A leucine on one strand of the target offers a binder both a hydrophobic side chain to rest against and a backbone to pair with. The target is the hydrogenase maturation nickel metallochaperone HypA from Ravarandavirus, and the binder is a nanobody that meets it mainly through the CDR3 loop.

Target sequence: MIQPETGIADQDLIEFQGYITFDFQDLEQLAGTLEIEKSYAIALAVTLEVAGKCQVDFVAYHKCESGILSEVARNKIGQGFPLLPEICSSCGQEVTRANTEYSFLIKGVKP

Starting nanobody: EVQLVESGGGLVQPGGSLRLSCAASGFNFGDPNNIGWVRRAPGKGEELVARINTVSGSTSYADSVKGRFTISADISKNTAYLQMNSLRVEDTAVYYCAKLMHGGNADYYVVQHWGQGTLVTVSS

A model of the two together, with the target as the first chain:
């Protein structure tokens, strides 16, 4: 066996943590910046969250006709899919699964 | 803390021009960032009119402003600009500078941080 099931290298954790800011960032975009797979970035983020170094949220966005994604719901990653409201507070349109997009957001936590 | 400070709004006649500025602090344009201008007209929703990647220079525009508005960024001044030409009455709105997050590969953006807005009034 060349790689354990987790597959997380210590140097990757250190480098990844160095890119986390104290403002929420989209985890998929961060993965792209670091040229790593999304699933690996999620594994790094979860590892750091368990260690108390960051917060990872799962966010639901309504796709407004304006071209803007409006946050309509948010949970911490361990709480599952957030409950969707009936109406988008930003644009007033009905929120459905078809017009909703989900993302992982990450933010650093001060020691 | 991220701050976005807009300036350059005002009253202008149809066919006129204005240039909006957005001075940014709390992050560096030298790192890849998406900066946009979102406008809100009275009784209307939000419209993302222009977006720029501060490093690559890649831009996009709403169809309503293509050919009339130009977004640009100056990394050394940490400032973005919106040049608005051939202004029309329907361009009347509060214009917000916005720091954007891209939601994957979609054509949609999340407004991460808003400026306070600057009013542009186009009236004869």
């Amino acid at each position: 066996m060349i790689q354990p099931e987790t597959g997380i290298a210590d140097q990757d954790l250190i480098e990844f943590q160095g890119y986390i800011t104290f403002d929420f960032q989209d985890l998929e975009q961060l993965a792209g910046t670091l040229e790593i797979e999304k699933s690996y970035a999620i594994a790094l983020a979860v590892t750091l969250e368990v260690a108390g170094k960051c917060q990872v949220d799962f966010v639901a966005y309504h796709k407004c006709e304006s071209g803007i994604l409006s946050e309509v719901a948010r949970n911490k990653i361990g709480q599952g899919f957030p409950l969707l409201p009936e109406i988008c507070s930003s644009c007033g349109q009905e929120v459905t699964r078809a017009n909703t997009e989900y993302s992982f957001l990450i933010k650093g936590v001060k020691p | 803390e991220v701050q976005l400070v807009e300036s350059g709004g005002g009253l202008v006649q149809p066919g006129g021009s204005l240039r909006l500025s957005c001075a940014a602090s709390g992050f560096n344009f030298g790192d890849p960032n998406n900066i946009g201008w979102v406008r809100r007209a009275p009784g209307k929703g939000e419209e993302l009119v222009a977006r720029i990647n501060t490093v690559s220079g890649s831009t996009s525009y709403a169809d309503s402003v293509k050919g009339r508005f130009t977004i640009s960024a100056d990394i050394s001044k940490n400032t973005a600009y919106l040049q608005m030409n051939s202004l029309r009455v329907e361009d009347t709105a509060v214009y917000y500078c916005a720091k954007l997050m891209h939601g994957g590969n979609a054509d949609y953006y999340v407004v991460q941080h808003w400026g306070q807005g600057t009013l542009v009034t186009v009236s004869s």

Residues are numbered sequentially along each chain, without an antibody numbering scheme. All structures and binding outcomes here are predictions about the interface, and none has been tested by experiment.

The leucine is target Leu69. At the start, binder Tyr108 and Val110 lie against it, while Tyr109 pairs its backbone with target Gly67 and Leu69. Binder Met101, Gln112 and His113 engage the target loop running from Asp23 to Asp26. Each variant is compared with the parent sequence, meaning the best design up to that point.

Ala106Ser gives a better predicted binder. The alanine only grazes target Glu101, whereas serine hydrogen-bonds to it through both side chain and backbone. Binder Gly104 and Asn105 also gain backbone hydrogen bonds, to target Gln29 and Glu101 respectively. A small hydroxyl group is a natural partner for a carboxylate and may help settle this stretch of the loop. Ser106 enters the parent sequence.

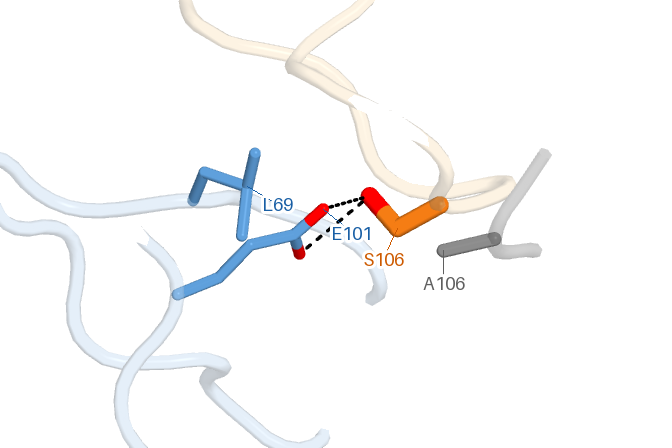
Ala106Ser beside target Leu69 and Glu101, with the old side chain in gray, the new one in orange and target residues in blue. The close-ups each come from a single predicted structure, whose polar contacts are dashed; a bond that most other predictions lack is treated as absent in the text.

With Tyr109Ile, computed binding goes down. The backbone pairing with target Gly67 and Leu69 survives, but binder Leu48 loses its backbone hydrogen bond to target Ser66, and binder Tyr108 comes away from target Ile68. The tyrosine may support the arrangement of its neighbours, even though its own bonds to the target use the backbone. It stays.

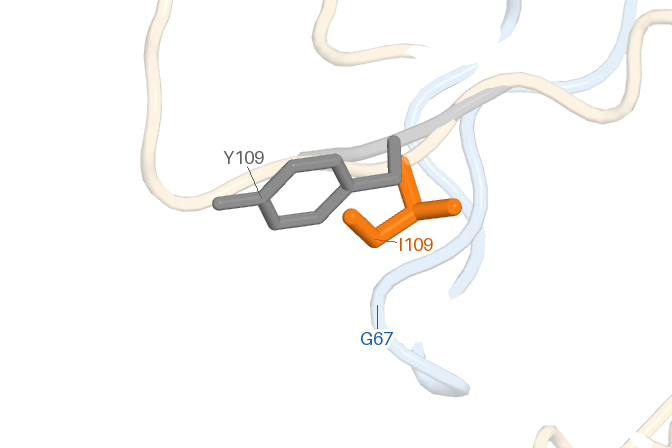
Tyr109Ile next to target Gly67.

Ser106Ile makes a far poorer predicted binder. The variant cannot be placed on the target with any confidence, so its contacts are unknown. Isoleucine lacks the hydroxyl that bonds to target Glu101, and a branched hydrocarbon is plausibly a poor neighbour for that charged group.

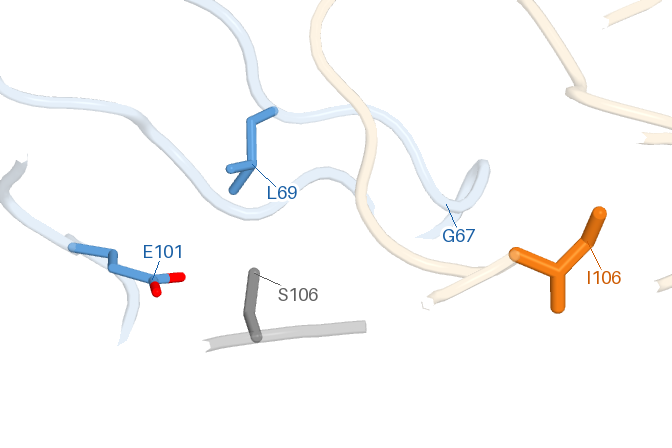
Ser106Ile laid onto the pose of the parent sequence, with target Gly67, Leu69 and Glu101.

Predicted affinity is lower for His113Asn. Histidine both hydrogen-bonds to target Asp23 and rests against it, while asparagine keeps no stable contact with the target. An amide can donate a hydrogen bond too, but this smaller side chain probably lacks the reach.

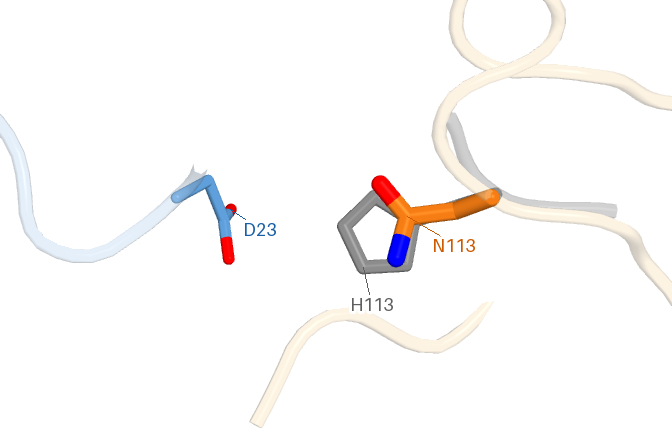
His113Asn and target Asp23.

Tyr108His leaves computed binding about level. Either ring lies against target Lys63, Gly67, Ile68 and Leu69, and histidine adds a hydrogen bond to the backbone of target Cys64. Meanwhile binder His102 gains a backbone bond to target Gln29, and binder Gly104 and Asn105 lose theirs to target Gln29 and Glu101. The gains and losses may cancel, and the parent sequence is unchanged.

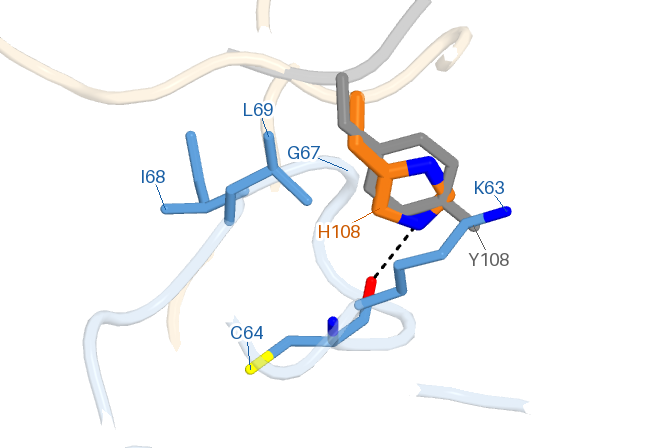
Tyr108His among target Lys63, Cys64, Gly67, Ile68 and Leu69.

The His102Asn variant is a poorer predicted binder. Where histidine leans on target Gln29, asparagine forms side-chain and backbone hydrogen bonds with it, but binder Ser106 loses its side-chain bond to target Glu101. New hydrogen bonds at the mutated position apparently need not repay what is disturbed further along the loop.

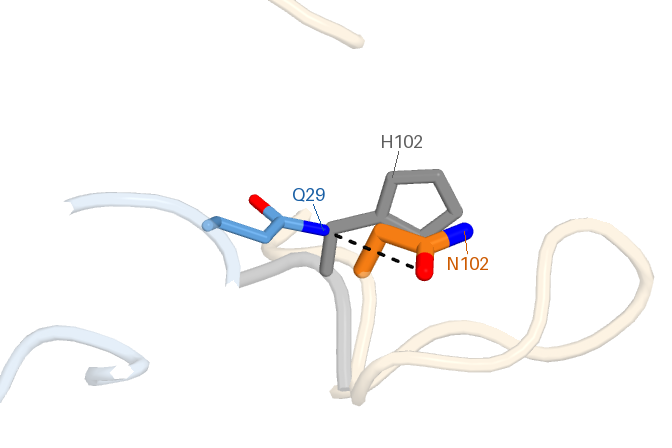
His102Asn beside target Gln29.

Met101Gln sends computed binding down sharply. Methionine nestles against target Gln25, Asp26 and Leu105, whereas the glutamine variant has no reliably modelled position on the target. Since the side chains are similar in length, polarity is the likely problem: an amide is costly to take out of water and set against a leucine.

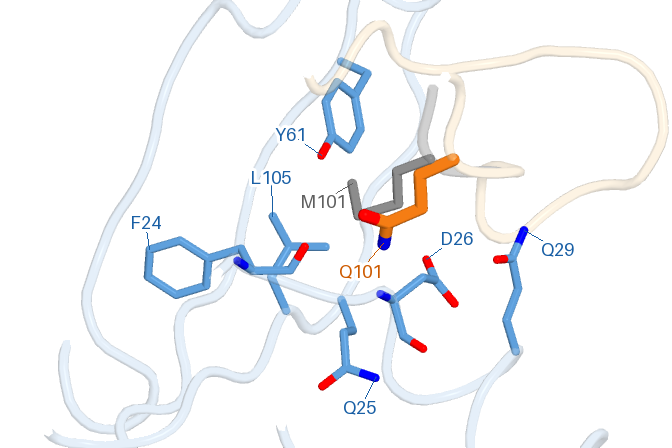
Met101Gln with surrounding target residues, including Gln25, Asp26 and Leu105.

With Gly104Asn, predicted affinity is higher. Glycine can offer only its backbone, which bonds to target Asp26, Gln29 and Ser103. Asparagine lies against target Asp26 and Glu28, hydrogen-bonds to Glu28, and makes a backbone bond to target Glu101. Nearby, binder His102 trades its packing against target Gln29 for a backbone bond. A neutral hydrogen-bond donor seems well suited to this acidic patch, and Asn104 is carried forward.

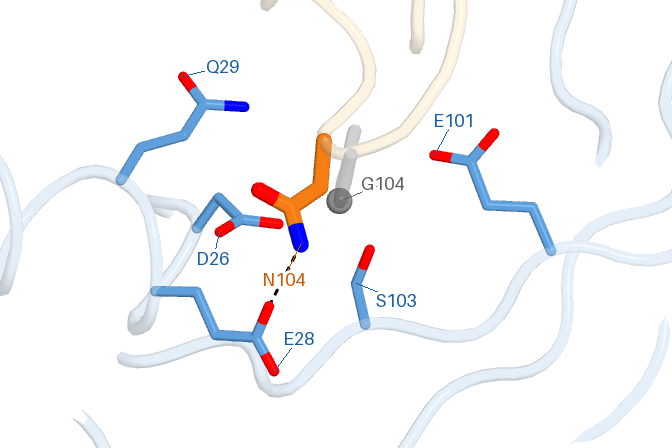
Gly104Asn amid target Asp26, Glu28, Gln29, Glu101 and Ser103.

Tyr108His, made on this updated parent sequence, is a better predicted binder. Tyrosine here touches target Lys63, Gly67 and Leu69. Histidine keeps those contacts, adds target Ile68 and again bonds to the backbone of target Cys64, although binder Asn104 loses its hydrogen bond to target Glu28. The only sequence difference from the earlier Tyr108His variant is Asn104, which suggests that the value of a mutation depends on the rest of the loop. His108 is kept.

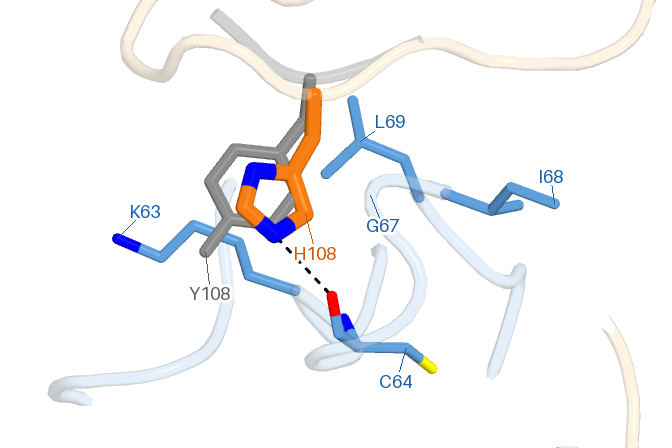
Tyr108His in the Asn104 background, with target Lys63, Cys64, Gly67, Ile68 and Leu69.

Computed binding goes up with Gly103Ile. Glycine hardly reaches the target, while isoleucine fits against target Asp26, Tyr61, Leu69 and Ser103. The tyrosine and leucine provide a hydrophobic surface, and covering it is a likely source of the gain. The neighbours adjust as well. Binder Asn104 exchanges side-chain bonds to target Asp26 and Gln29 for bonds to target Glu101 and the backbone of Tyr102, and binder Asp107 forms a salt bridge with target Lys63. Ile103 joins the parent sequence.

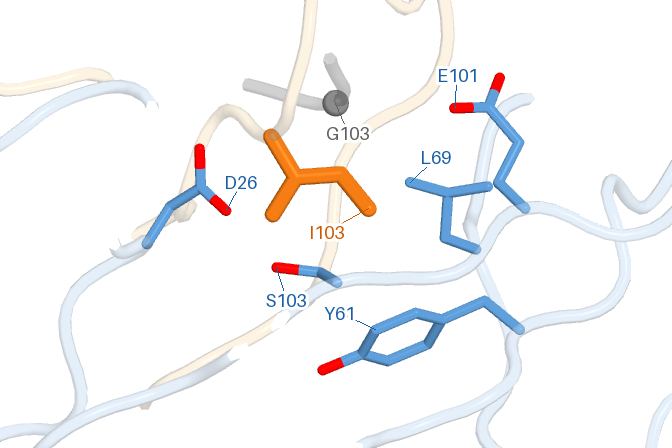
Gly103Ile with target Asp26, Tyr61, Leu69, Glu101 and Ser103.

Predicted affinity is much lower for Ser106Arg. Arginine turns the hydrogen bond with target Glu101 into a salt bridge, which looks attractive in isolation. However, binder Asp107 and His108 both lose their contacts with target Lys63, and binder Ile103 parts from target Ser103. Together with Ser106Ile, this suggests that the position tolerates bulk badly, even when the charge is complementary.

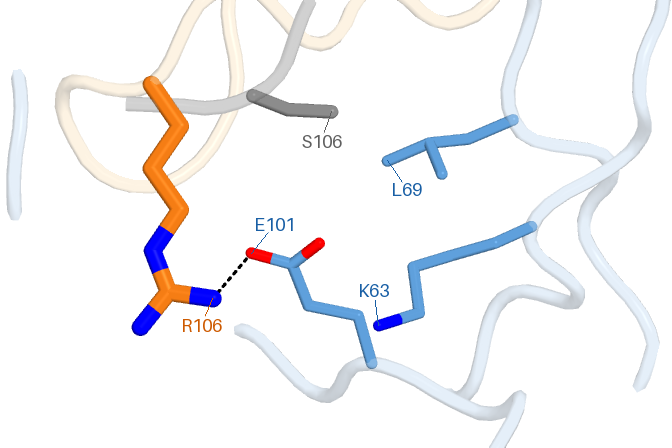
Ser106Arg near target Lys63, Leu69 and Glu101.

Ile103Pro yields a much poorer predicted binder. Of the surface that isoleucine covers, proline reaches only target Leu69. Binder Asn104 loses its bond to target Glu101, and binder Asp107 ends up near that same glutamate, bringing negative charges together. Proline probably fills too little space, and its ring may also constrain the loop unfavorably.

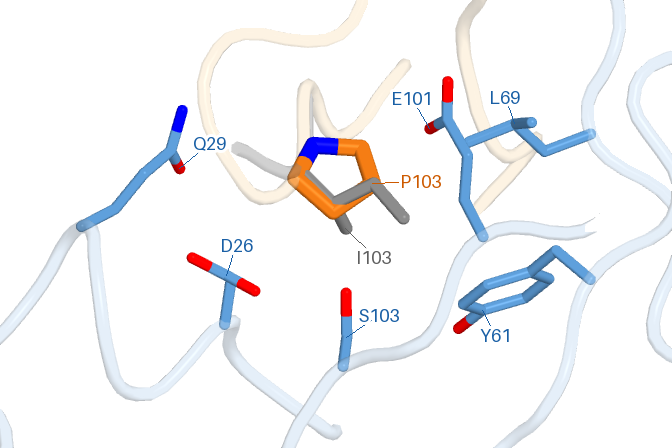
Ile103Pro with nearby target residues, including Tyr61, Leu69 and Glu101.

For His113Tyr, predicted affinity is essentially unchanged. Tyrosine reproduces both the hydrogen bond and the packing that histidine makes with target Asp23. Set beside the asparagine result, this points to a need for a polar ring with enough reach, which either residue supplies. The parent sequence retains His113.

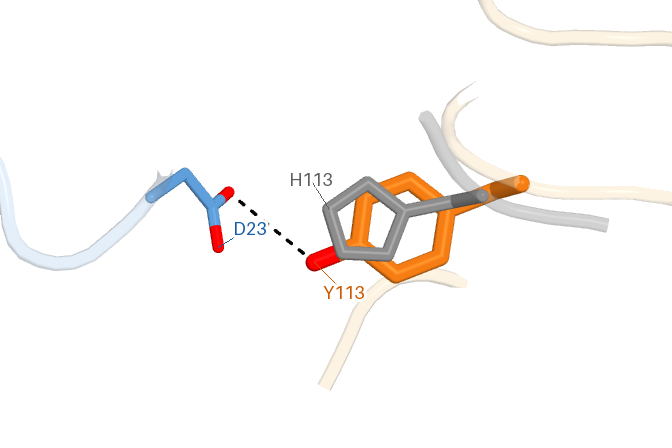
His113Tyr beside target Asp23.

His102Ala is neither a better nor a poorer predicted binder. In the current parent sequence, histidine merely brushes target Asp26 and Gln29, and alanine does the same. The ring appears to contribute little at this stage, although the earlier asparagine variant warns against assuming that anything fits here. The mutation is not adopted.

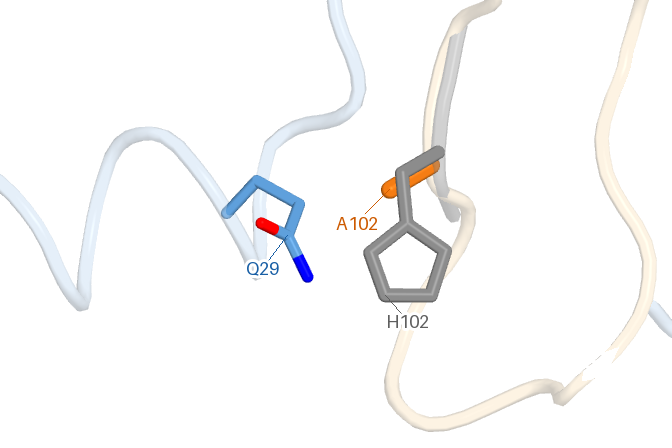
His102Ala next to target Gln29.

His108Leu brings computed binding down. Leucine still touches target Gly67 and Leu69, but gives up Lys63, Ile68 and the hydrogen bond to the Cys64 backbone. Binder Leu48 also loses its hold on target Ser66 and Gly67, and binder Ser106 its bond to target Glu101. New contacts from binder residues 103 to 105 do not appear to compensate. A flat ring, as in histidine or tyrosine, seems to cover this surface more fully than a branched chain.

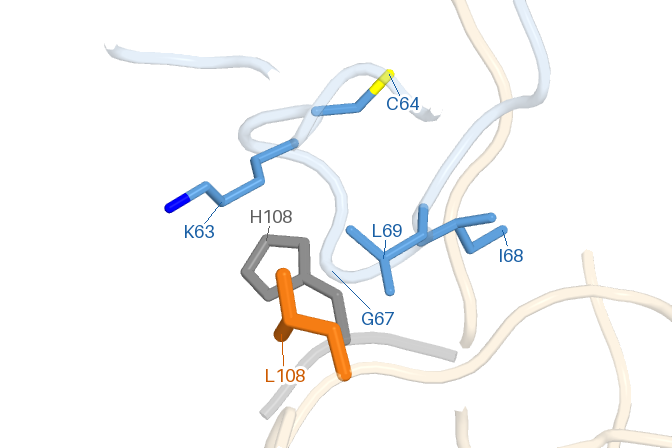
His108Leu among target Lys63, Cys64, Gly67, Ile68 and Leu69.

With Ile103Leu, predicted affinity is lower. Both isomers contact target Asp26, Tyr61, Leu69 and Ser103, so their own partners do not explain the difference. Next door, binder Asn104 loses its bonds to target Glu101 and the backbone of Tyr102. Isoleucine branches closer to the backbone, which may help hold that neighbour in place.

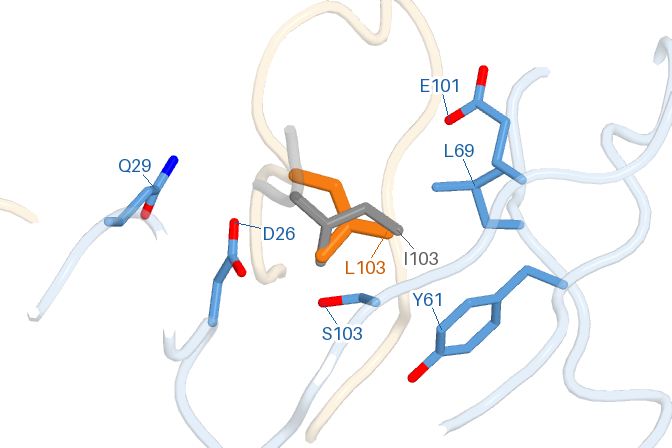
Ile103Leu with target residues including Asp26, Tyr61, Leu69 and Ser103.

The Asp107Trp variant is a far poorer predicted binder. The salt bridge to target Lys63 disappears, and tryptophan, for all its size, finds no lasting contact in return. Packing also shifts at binder Met101 and at the framework residues Val38 and Leu48. Both the lost charge pair and the added bulk could contribute, and this variant cannot separate them.

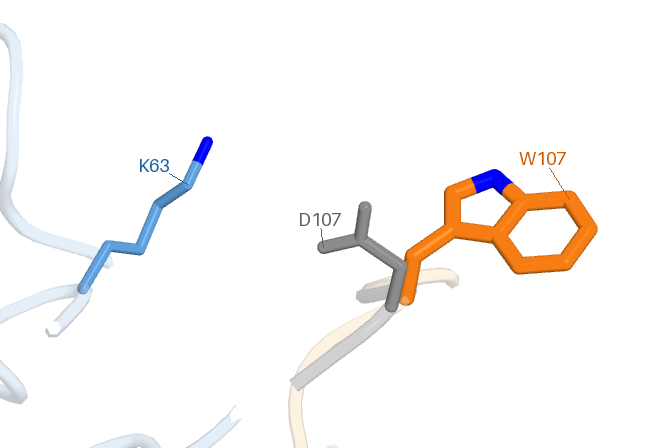
Asp107Trp and target Lys63.

Computed binding goes down steeply with Ile103Asn. Asparagine hydrogen-bonds to target Glu101 and Ser103, but of isoleucine's packing it retains only target Leu69. Binder Asn104 lets go of target Glu101 and Tyr102 and turns to target Glu28. Polar bonds seem a poor substitute for hydrophobic filling here. As with proline and leucine, replacing the isoleucine also costs its neighbour the bond to target Glu101.

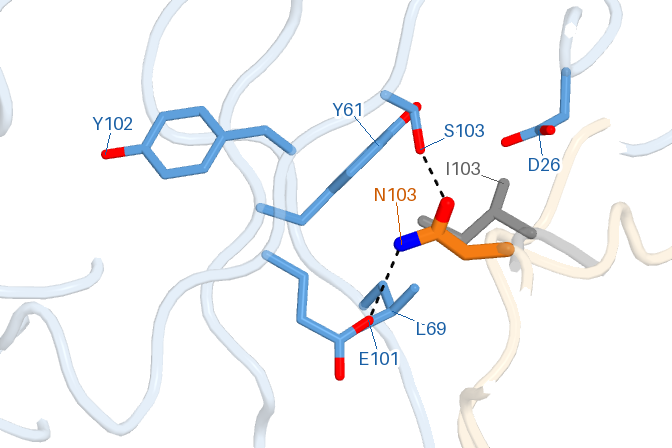
Ile103Asn amid target Asp26, Tyr61, Leu69, Glu101, Tyr102 and Ser103.

The best design overall is Gly103Ile/Gly104Asn/Ala106Ser/Tyr108His. It is a far better predicted binder than the starting nanobody, and its interface is modelled with confidence.

Final nanobody: EVQLVESGGGLVQPGGSLRLSCAASGFNFGDPNNIGWVRRAPGKGEELVARINTVSGSTSYADSVKGRFTISADISKNTAYLQMNSLRVEDTAVYYCAKLMHINNSDHYVVQHWGQGTLVTVSS

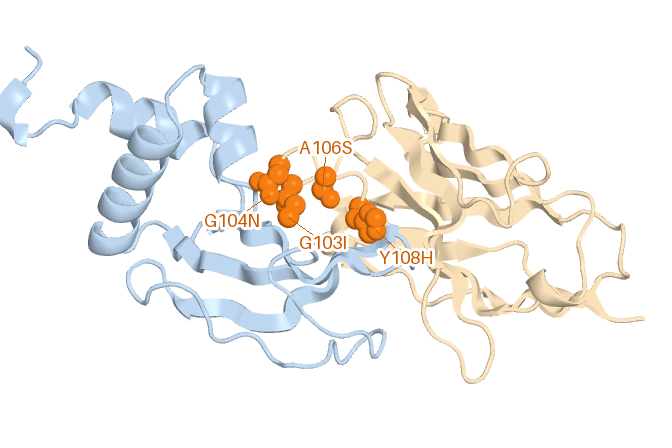
The whole final complex, with the target in pale blue, the binder in pale orange and the side chains of Gly103Ile/Gly104Asn/Ala106Ser/Tyr108His as orange spheres.

Against this target, the predictions favor a CDR3 that pairs its backbone with target Gly67 and Leu69 and covers the adjacent hydrophobic surface. Binder Ile103 and Val110 lie on target Tyr61 and Leu69, with isoleucine preferred even to leucine at 103, and binder Met101 lies on target Leu105. Tyrosine is favored over isoleucine at binder position 109, while the framework adds contacts along target Ser66 to Ile68.

Around that centre, the predictions favor polar side chains matched in size to their partners. These are binder Asn104 and a small hydroxyl at 106 for target Glu101, an acid at 107 for target Lys63, and histidine or tyrosine at 113 for target Asp23. With Asn104 present, histidine is preferred at binder 108, where it reaches the backbone of target Cys64. Binder position 102 can then do with an alanine.

The binder changes to avoid are bulky residues at 106, tryptophan at 107, an amide at 101, 102, 103 or 113, proline at 103 and leucine at 108. A new hydrogen bond or salt bridge is best judged together with what the rest of the loop gives up in the modelled complex.